Designing a nanobody against the ATP synthase epsilon chain

The target is the ATP synthase epsilon chain of Pelagibacter ubique: MSEEFKIEIVNPEKSFLSKEDVTEVVVPAFEGEMGILKDHISIISFLKPGIIKIFSKSGEDNYYVEDGIVEFKNNNLSVLTSSIFNIKDIDKDKISELLTQAEENSKNSDITDQNKYLVDQKIDVLKTLN

The starting binder is a 126-residue nanobody: QVQLVESGGGLVQAGGSLRLSCAASGRTSSILAVGWFRQAQGKEREFVATIIWLFGRTYYTNSVKGRFTISRDDATNTVYLQMNSLKPEDTAIYYCAANTRRGRFNVAEPESYDYWGQGTQVTVSS

The predicted pose of the binder on its target:
Amino acid sequence: MSEEFKIEIVNPEKSFLSKEDVTEVVVPAFEGEMGILKDHISIISFLKPGIIKIFSKSGEDNYYVEDGIVEFKNNNLSVLTSSIFNIKDIDKDKISELLTQAEENSKNSDITDQNKYLVDQKIDVLKTLN
Amino acid sequence: QVQLVESGGGLVQAGGSLRLSCAASGRTSSILAVGWFRQAQGKEREFVATIIWLFGRTYYTNSVKGRFTISRDDATNTVYLQMNSLKPEDTAIYYCAANTRRGRFNVAEPESYDYWGQGTQVTVSS
Repeated sequence: MSEEFKIEIVNPEKSFLSKEDVTEVVVPAFEGEMGILKDHISIISFLKPGIIKIFSKSGEDNYYVEDGIVEFKNNNLSVLTSSIFNIKDIDKDKISELLTQAEENSKNSDITDQNKYLVDQKIDVLKTLN
Repeated sequence: QVQLVESGGGLVQAGGSLRLSCAASGRTSSILAVGWFRQAQGKEREFVATIIWLFGRTYYTNSVKGRFTISRDDATNTVYLQMNSLKPEDTAIYYCAANTRRGRFNVAEPESYDYWGQGTQVTVSS
């Protein structure tokens, strides 16, 4: 009996992850956290800043993302994102840099309401990591 | 609010080509995806192709793969549908549709699109 499916995370510059023995993935979808298990219905979902959680027999792996599209189809989960970091690999200097940039963007008078929401979500997530 | 205006429809011989345009105006910064649907006489509206703004990811119904290409011009907020090797069964009114909502999205479902154009007729003669 297989409860496992495949996840693939792709950045335009490189492939970040391909893992086949995944039992659940939780993604930070716009409507709220969404858990994906084997045989989930086919979907496309837009991500907001948050944490992707990947569960397998070897445990839990967590990734910070700022944007992306999730596509689940035929028991394959594809994540397309321009900005992803393994939580274990991101250091405090990088978090502080990202946070400073996000706080400056939030104060930009030209920012749209929708973009301000996304930047404020990024700030909130980064603060939990710092 | 987003407005969509299709153009480029017309009469063409089988085997020929047409390029449809979908010009978006209004709050175009809210657009997340633009798709094409078509409706032949006496049939339900069906999915043709969609392009997602993020990374330009594209989706096609099986009957048009390899013949139709969807693309966009970011500078003009215009989406194109290049239709090659046209067949009489491609005859339909073609509608442009946009999704501006960040919730769940199924490219093939008309309900996932919240703005629609008026349609443009494509007729392919044998």

Residues are numbered sequentially along each chain, without an antibody numbering scheme. Nothing here is measured: all structures and binding effects are computational predictions.

The target site consists largely of strands, which carry hydrophobic Ile44, Phe46, Ile69 and Leu80 and acidic Glu71. Loops add Phe30, Glu31, Asp67 and Gly68, and a helix adds Gln114. The starting nanobody meets it with Leu32 of CDR1; Ile52, Leu54, Phe55, Arg57 and Tyr59 of CDR2; and Arg102 and Phe105 of CDR3. Each variant is built on and compared with the incumbent, the best design so far.

The first variant combines R101P and V107L in CDR3, and predicted binding is reduced. Arg101 and Val107 only graze the target's Phe46 and Ile44, respectively, yet the variant has no reliable pose. Proline may distort the loop, but the two effects cannot be separated. Neither substitution is kept.

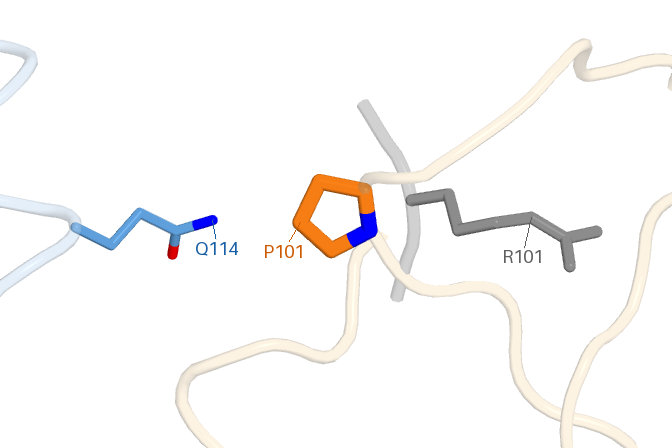
R101P near target Gln114, with the variant laid onto the earlier pose; close-ups show the old side chain in gray, the new in orange and target residues in blue. Here and below, any dashes link polar atoms that lie close in one sampled model; the text follows the consensus of the predictions, so the two can differ.

With R102N and F105D, both in CDR3, the modelled interaction gets stronger. Arg102 lies against the target's Phe30 and Leu118, whereas Asn102 has no steady partner. Phe105 rests on target Phe46 and forms a backbone hydrogen bond with Ile44; Asp105 instead hydrogen-bonds to Ser45 and the backbone of Phe30 and Glu31, despite Glu31's like charge. The pose shifts, and the binder's Arg104 gains a salt bridge to Glu31 while its Arg57 loses one to Glu71. Neither substitution alone can be credited, and the pair becomes the incumbent.

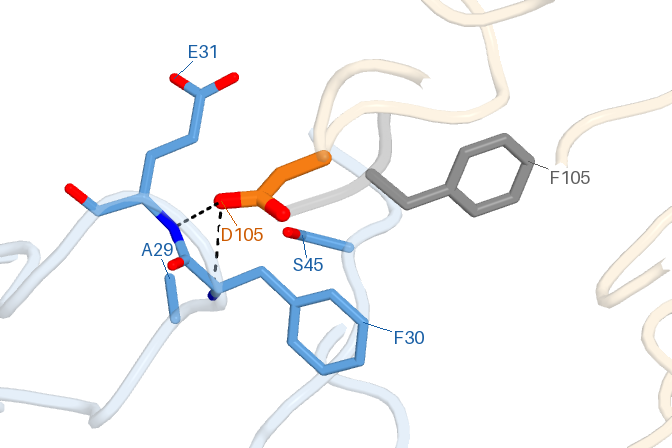
F105D with target Ala29, Phe30, Glu31 and Ser45, the old binder laid onto the new pose.

L54K in CDR2, together with the reversion D105F, outperforms that design in silico. Leu54 contacts the target's Gly68 and Ile69, while Lys54 forms a salt bridge with neighbouring Asp67. The pose shifts again: Phe105 recovers its backbone bond to Ile44 and its contact with Phe46, and the Arg57 salt bridge returns. Both charge pairing and aromatic packing may contribute. The new incumbent differs from the start by L54K and R102N.

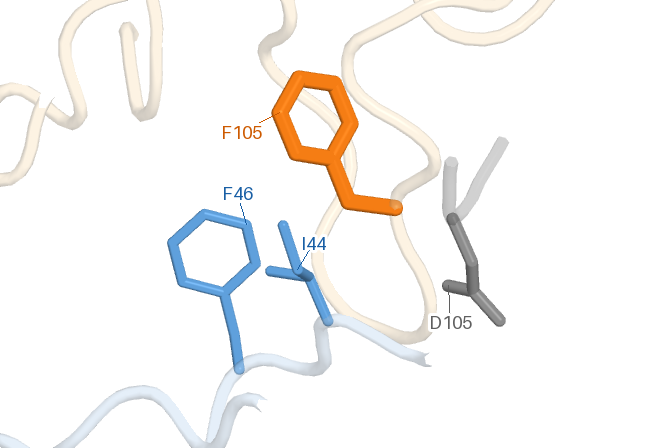
D105F with target Ile44 and Phe46, the old binder laid onto the new pose.

K54N with F105Y is expected to be a much weaker binder and is dropped. No dependable pose emerges. Asparagine lacks the charge to pair with target Asp67, and tyrosine brings a hydroxyl toward hydrophobic Ile44 and Phe46; either could be responsible.

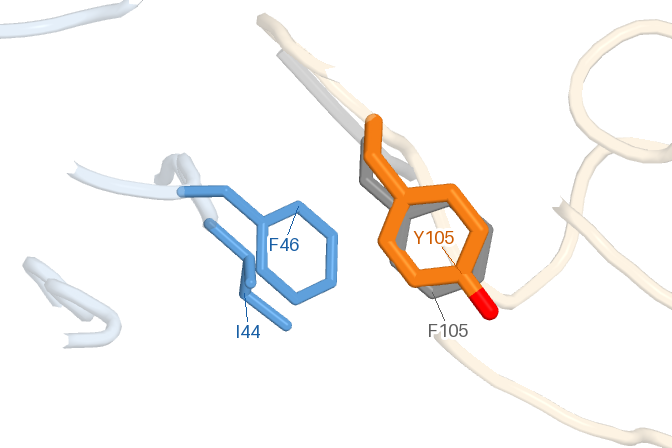
F105Y with target Ile44 and Phe46.

Predicted binding is improved by N99H in CDR3, which is carried forward. Both asparagine and histidine only brush the target's Phe46, so the contacts do not explain the gain.

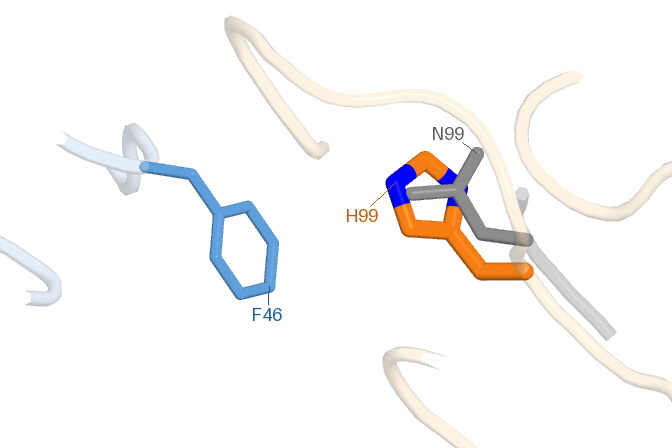
N99H with target Phe46.

N106D leaves predicted binding essentially unchanged. Neither side chain at this CDR3 position has a steady target contact, which may be why the added charge is tolerated. The incumbent keeps Asn106.

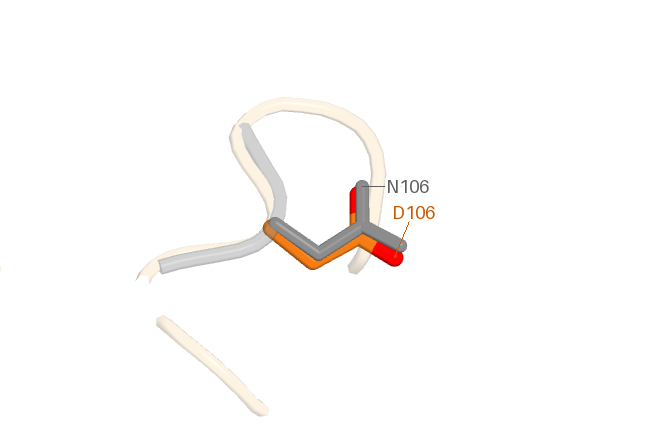
N106D, with no target residue close enough to draw.

R57Y in CDR2 underperforms by a wide margin in silico. Arg57 pairs its charged tip with the target's Glu71 and also lies against Leu80. Tyrosine cannot form that salt bridge, a plausible reason why the variant finds no reliable pose. Arginine stays.

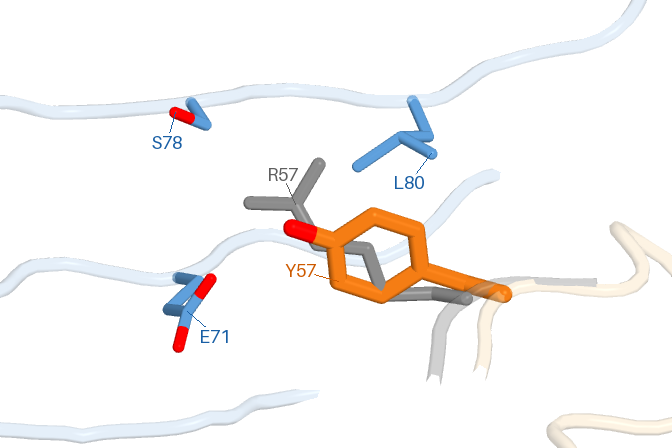
R57Y with target Glu71, Ser78 and Leu80.

For Y59F, also in CDR2, the modelled interaction is about the same. Both rings sit against the target's Ile44 and Glu71, suggesting that the hydroxyl contributes little in this design. The incumbent retains tyrosine.

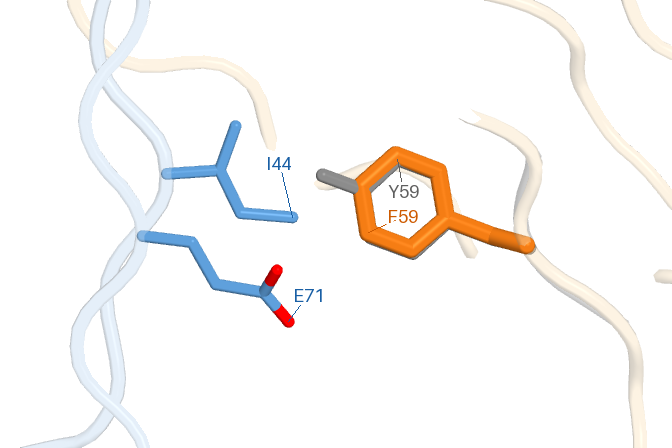
Y59F with target Ile44 and Glu71.

G103Y greatly reduces predicted binding and is discarded. In the incumbent, Gly103 of CDR3 forms a hydrogen bond with the backbone of target Phe46. Tyrosine loses it and only skims Glu31 and Phe46, while the binder's Ile52 loses contact with Ile69. Glycine's small size and flexibility probably let the two backbones meet.

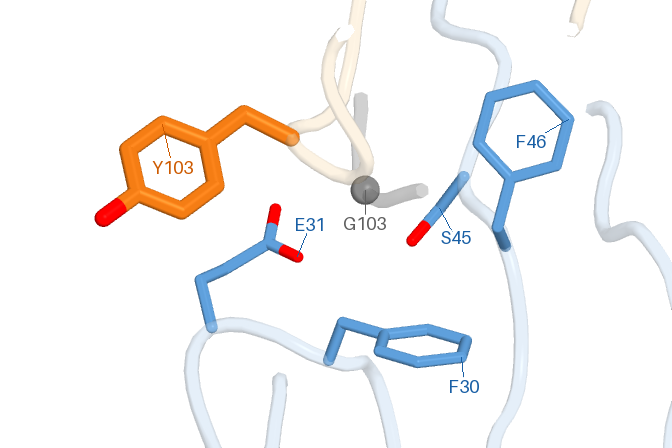
G103Y with target Phe30, Glu31, Ser45 and Phe46.

The modelled interaction gets much weaker with I52R, so Ile52 remains. This CDR2 side chain nestles against the target's Phe46 and Ile69. Arginine gives no trustworthy pose, probably because a long, charged group is a poor fit for that hydrophobic patch.

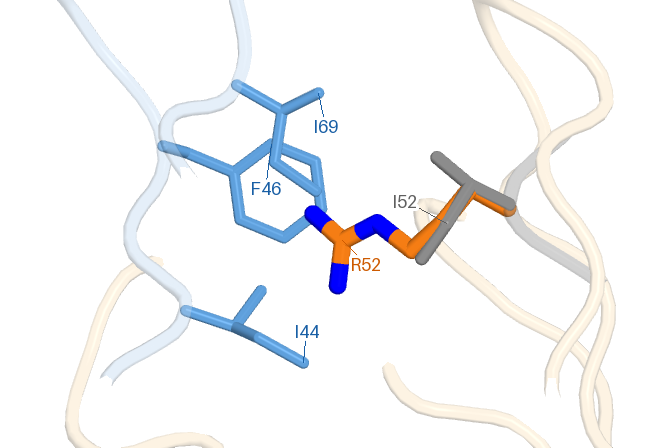
I52R with target Ile44, Phe46 and Ile69, the variant laid onto the earlier pose.

N102I is expected to bind far more weakly and is set aside. Asn102 by now touches the target's Phe30, and isoleucine extends that contact to Gln114 and Tyr117. However, the binder's Gly103 and Phe105 lose their backbone hydrogen bonds to Phe46 and Ile44. The extra packing seems to draw CDR3 away from the strand, so a larger contact patch need not mean a better design.

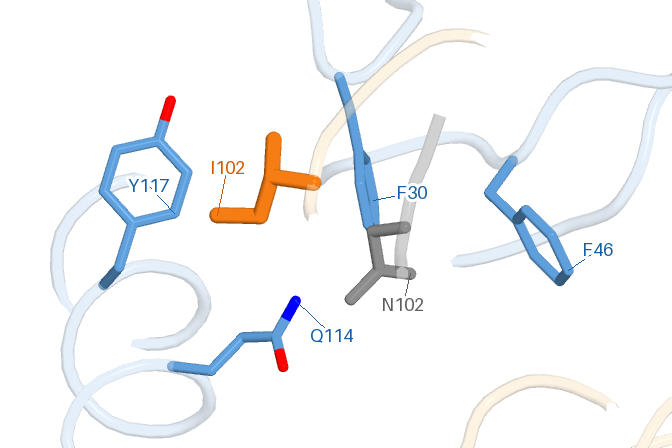
N102I with target Phe30, Phe46, Gln114 and Tyr117.

In CDR1, L32W sharply reduces predicted binding. Leu32 rests on the target's Phe46, but with tryptophan the model settles on no convincing pose. Both residues are hydrophobic, so excess bulk is the likely problem. Leucine is retained.

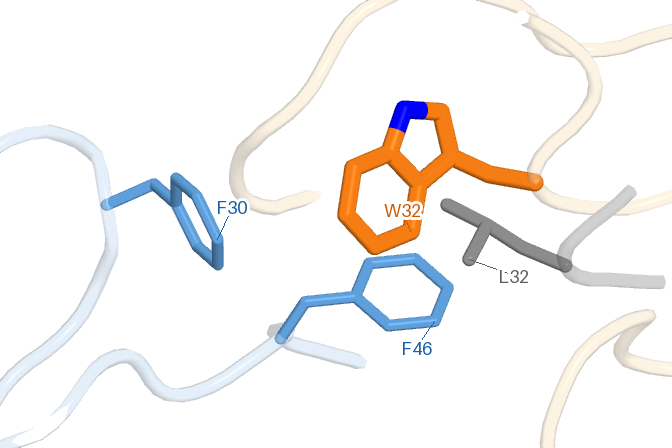
L32W with target Phe30 and Phe46.

Y59H falls far behind the incumbent in silico and is not kept. Histidine still touches the target's Ile44 but loses Glu71, and the binder's Gly103 loses its backbone bond. Since phenylalanine is tolerated here, the position appears to need a larger, less polar ring than histidine offers.

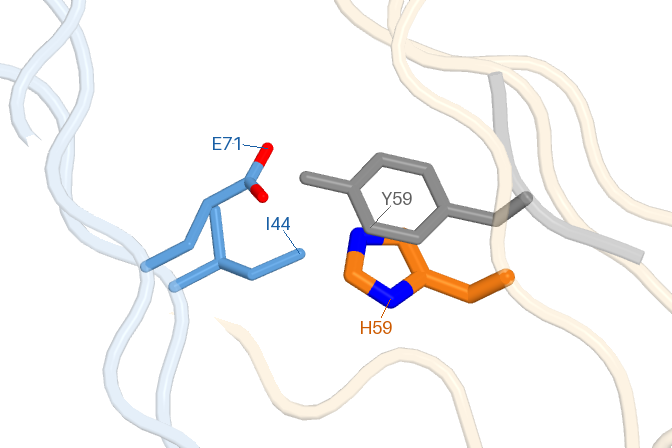
Y59H with target Ile44 and Glu71.

When R104F is paired with F105D, the modelled interaction becomes much weaker. The backbone at binder position 104 still bonds to target Glu31. Asp105 trades Ile44 and Phe46 for hydrogen bonds to Phe30 and Ser45, again near Glu31's negative charge. The pose shifts, costing the Arg57 salt bridge and the Gly103 backbone bond. In the earlier Asp105 design, Arg104 paired with Glu31 and may have offset the repulsion, which phenylalanine cannot do. That remains an inference, and both substitutions are dropped.

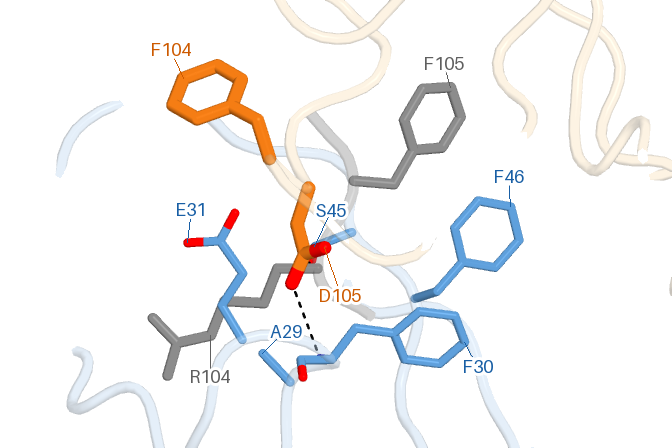
R104F and F105D with target Ala29, Phe30, Glu31, Ser45 and Phe46, the old binder laid onto the new pose.

F55L with F105L is predicted to be a far weaker binder, and neither is adopted. Phe55 spans the target's Asp67, Gly68, Ile69, Leu80 and Thr81, while Phe105 covers Phe46. The variant has no reliable pose. Leucine may be too small to replace a broad ring at one or both positions.

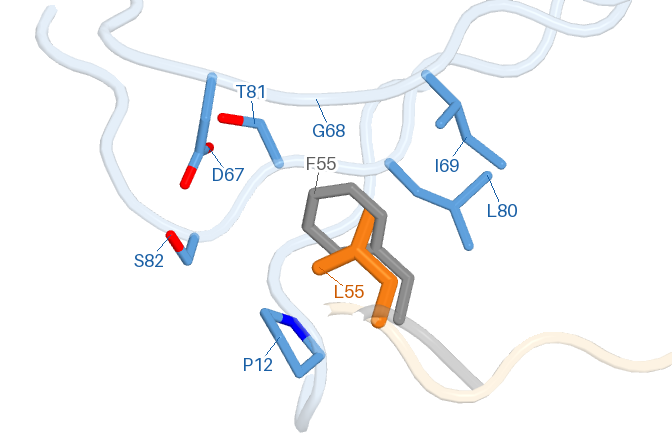
F55L with target Pro12, Asp67, Gly68, Ile69, Leu80, Thr81 and Ser82.

S112E in CDR3 improves predicted binding and joins the incumbent. Neither serine nor glutamate contacts the target steadily. Elsewhere, the binder's Tyr59 gains a hydrogen bond to target Glu71, but the contacts do not show how the substitution would cause this.

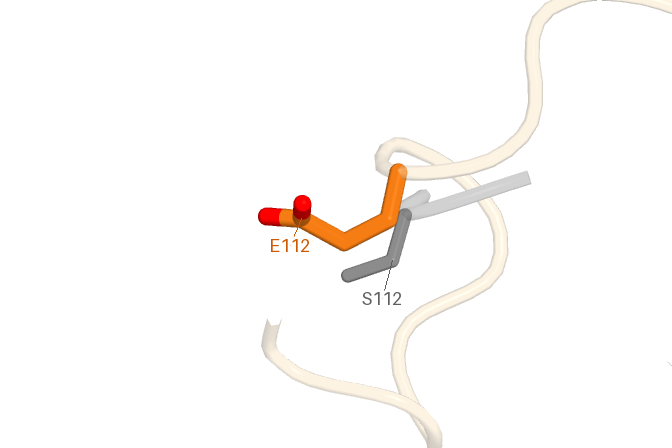
S112E, with no target residue close enough to draw.

R57F with T100I underperforms heavily in silico. Phe57 lies against the target's Glu71 and Leu80 but forms no salt bridge, while threonine and isoleucine at CDR3 position 100 both only graze Gln114. The lost charge is the likelier cause, in line with R57Y, although T100I is not tested alone. The incumbent stands.

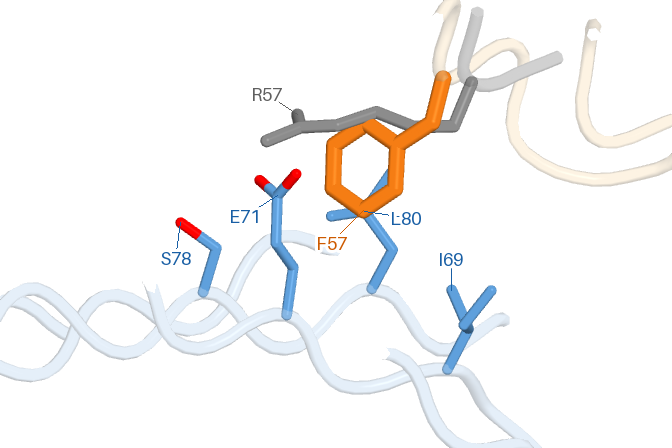
R57F with target Ile69, Glu71, Ser78 and Leu80.

The best design overall carries L54K, N99H, R102N and S112E. Its interface is confidently modelled, and its predicted binding is far better than the start's: QVQLVESGGGLVQAGGSLRLSCAASGRTSSILAVGWFRQAQGKEREFVATIIWKFGRTYYTNSVKGRFTISRDDATNTVYLQMNSLKPEDTAIYYCAAHTRNGRFNVAEPEEYDYWGQGTQVTVSS

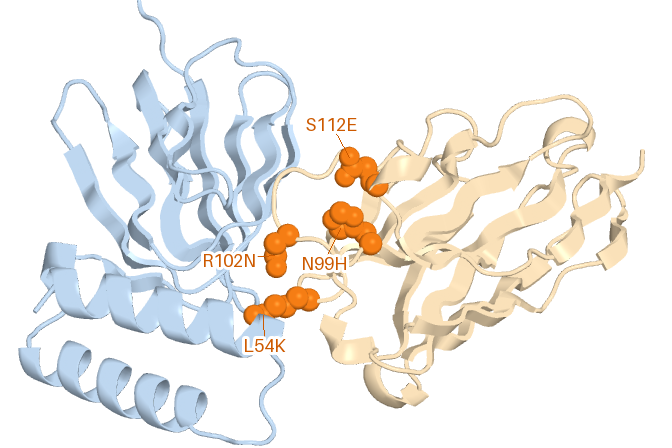
The final complex, with the target in pale blue, the binder in pale orange and side chains that differ from the start as orange spheres.

Against this target, the predictions favor a closely fitted hydrophobic centre. The binder's Leu32, Ile52 and Phe105 gather on target Phe46, Phe55 covers Gly68, Ile69, Leu80 and Thr81, and tyrosine or phenylalanine at position 59 lies over Ile44 and Glu71. They also favor positive charges facing the target's acids: Arg57 for Glu71 and, on less direct evidence, Lys54 for Asp67.

In CDR3, the favored arrangement has Gly103, Arg104 and Phe105 making backbone hydrogen bonds to the target's Phe46, Glu31 and Ile44, respectively, with Asn102 beside Phe30. His99 and Glu112 help in the models for reasons that remain unclear. The predictions argue against extra bulk at binder positions 32 and 103, a long charged side chain at 52, an uncharged ring at 57, histidine at 59, and hydrophobic packing at 102 that comes at the expense of the backbone bonds.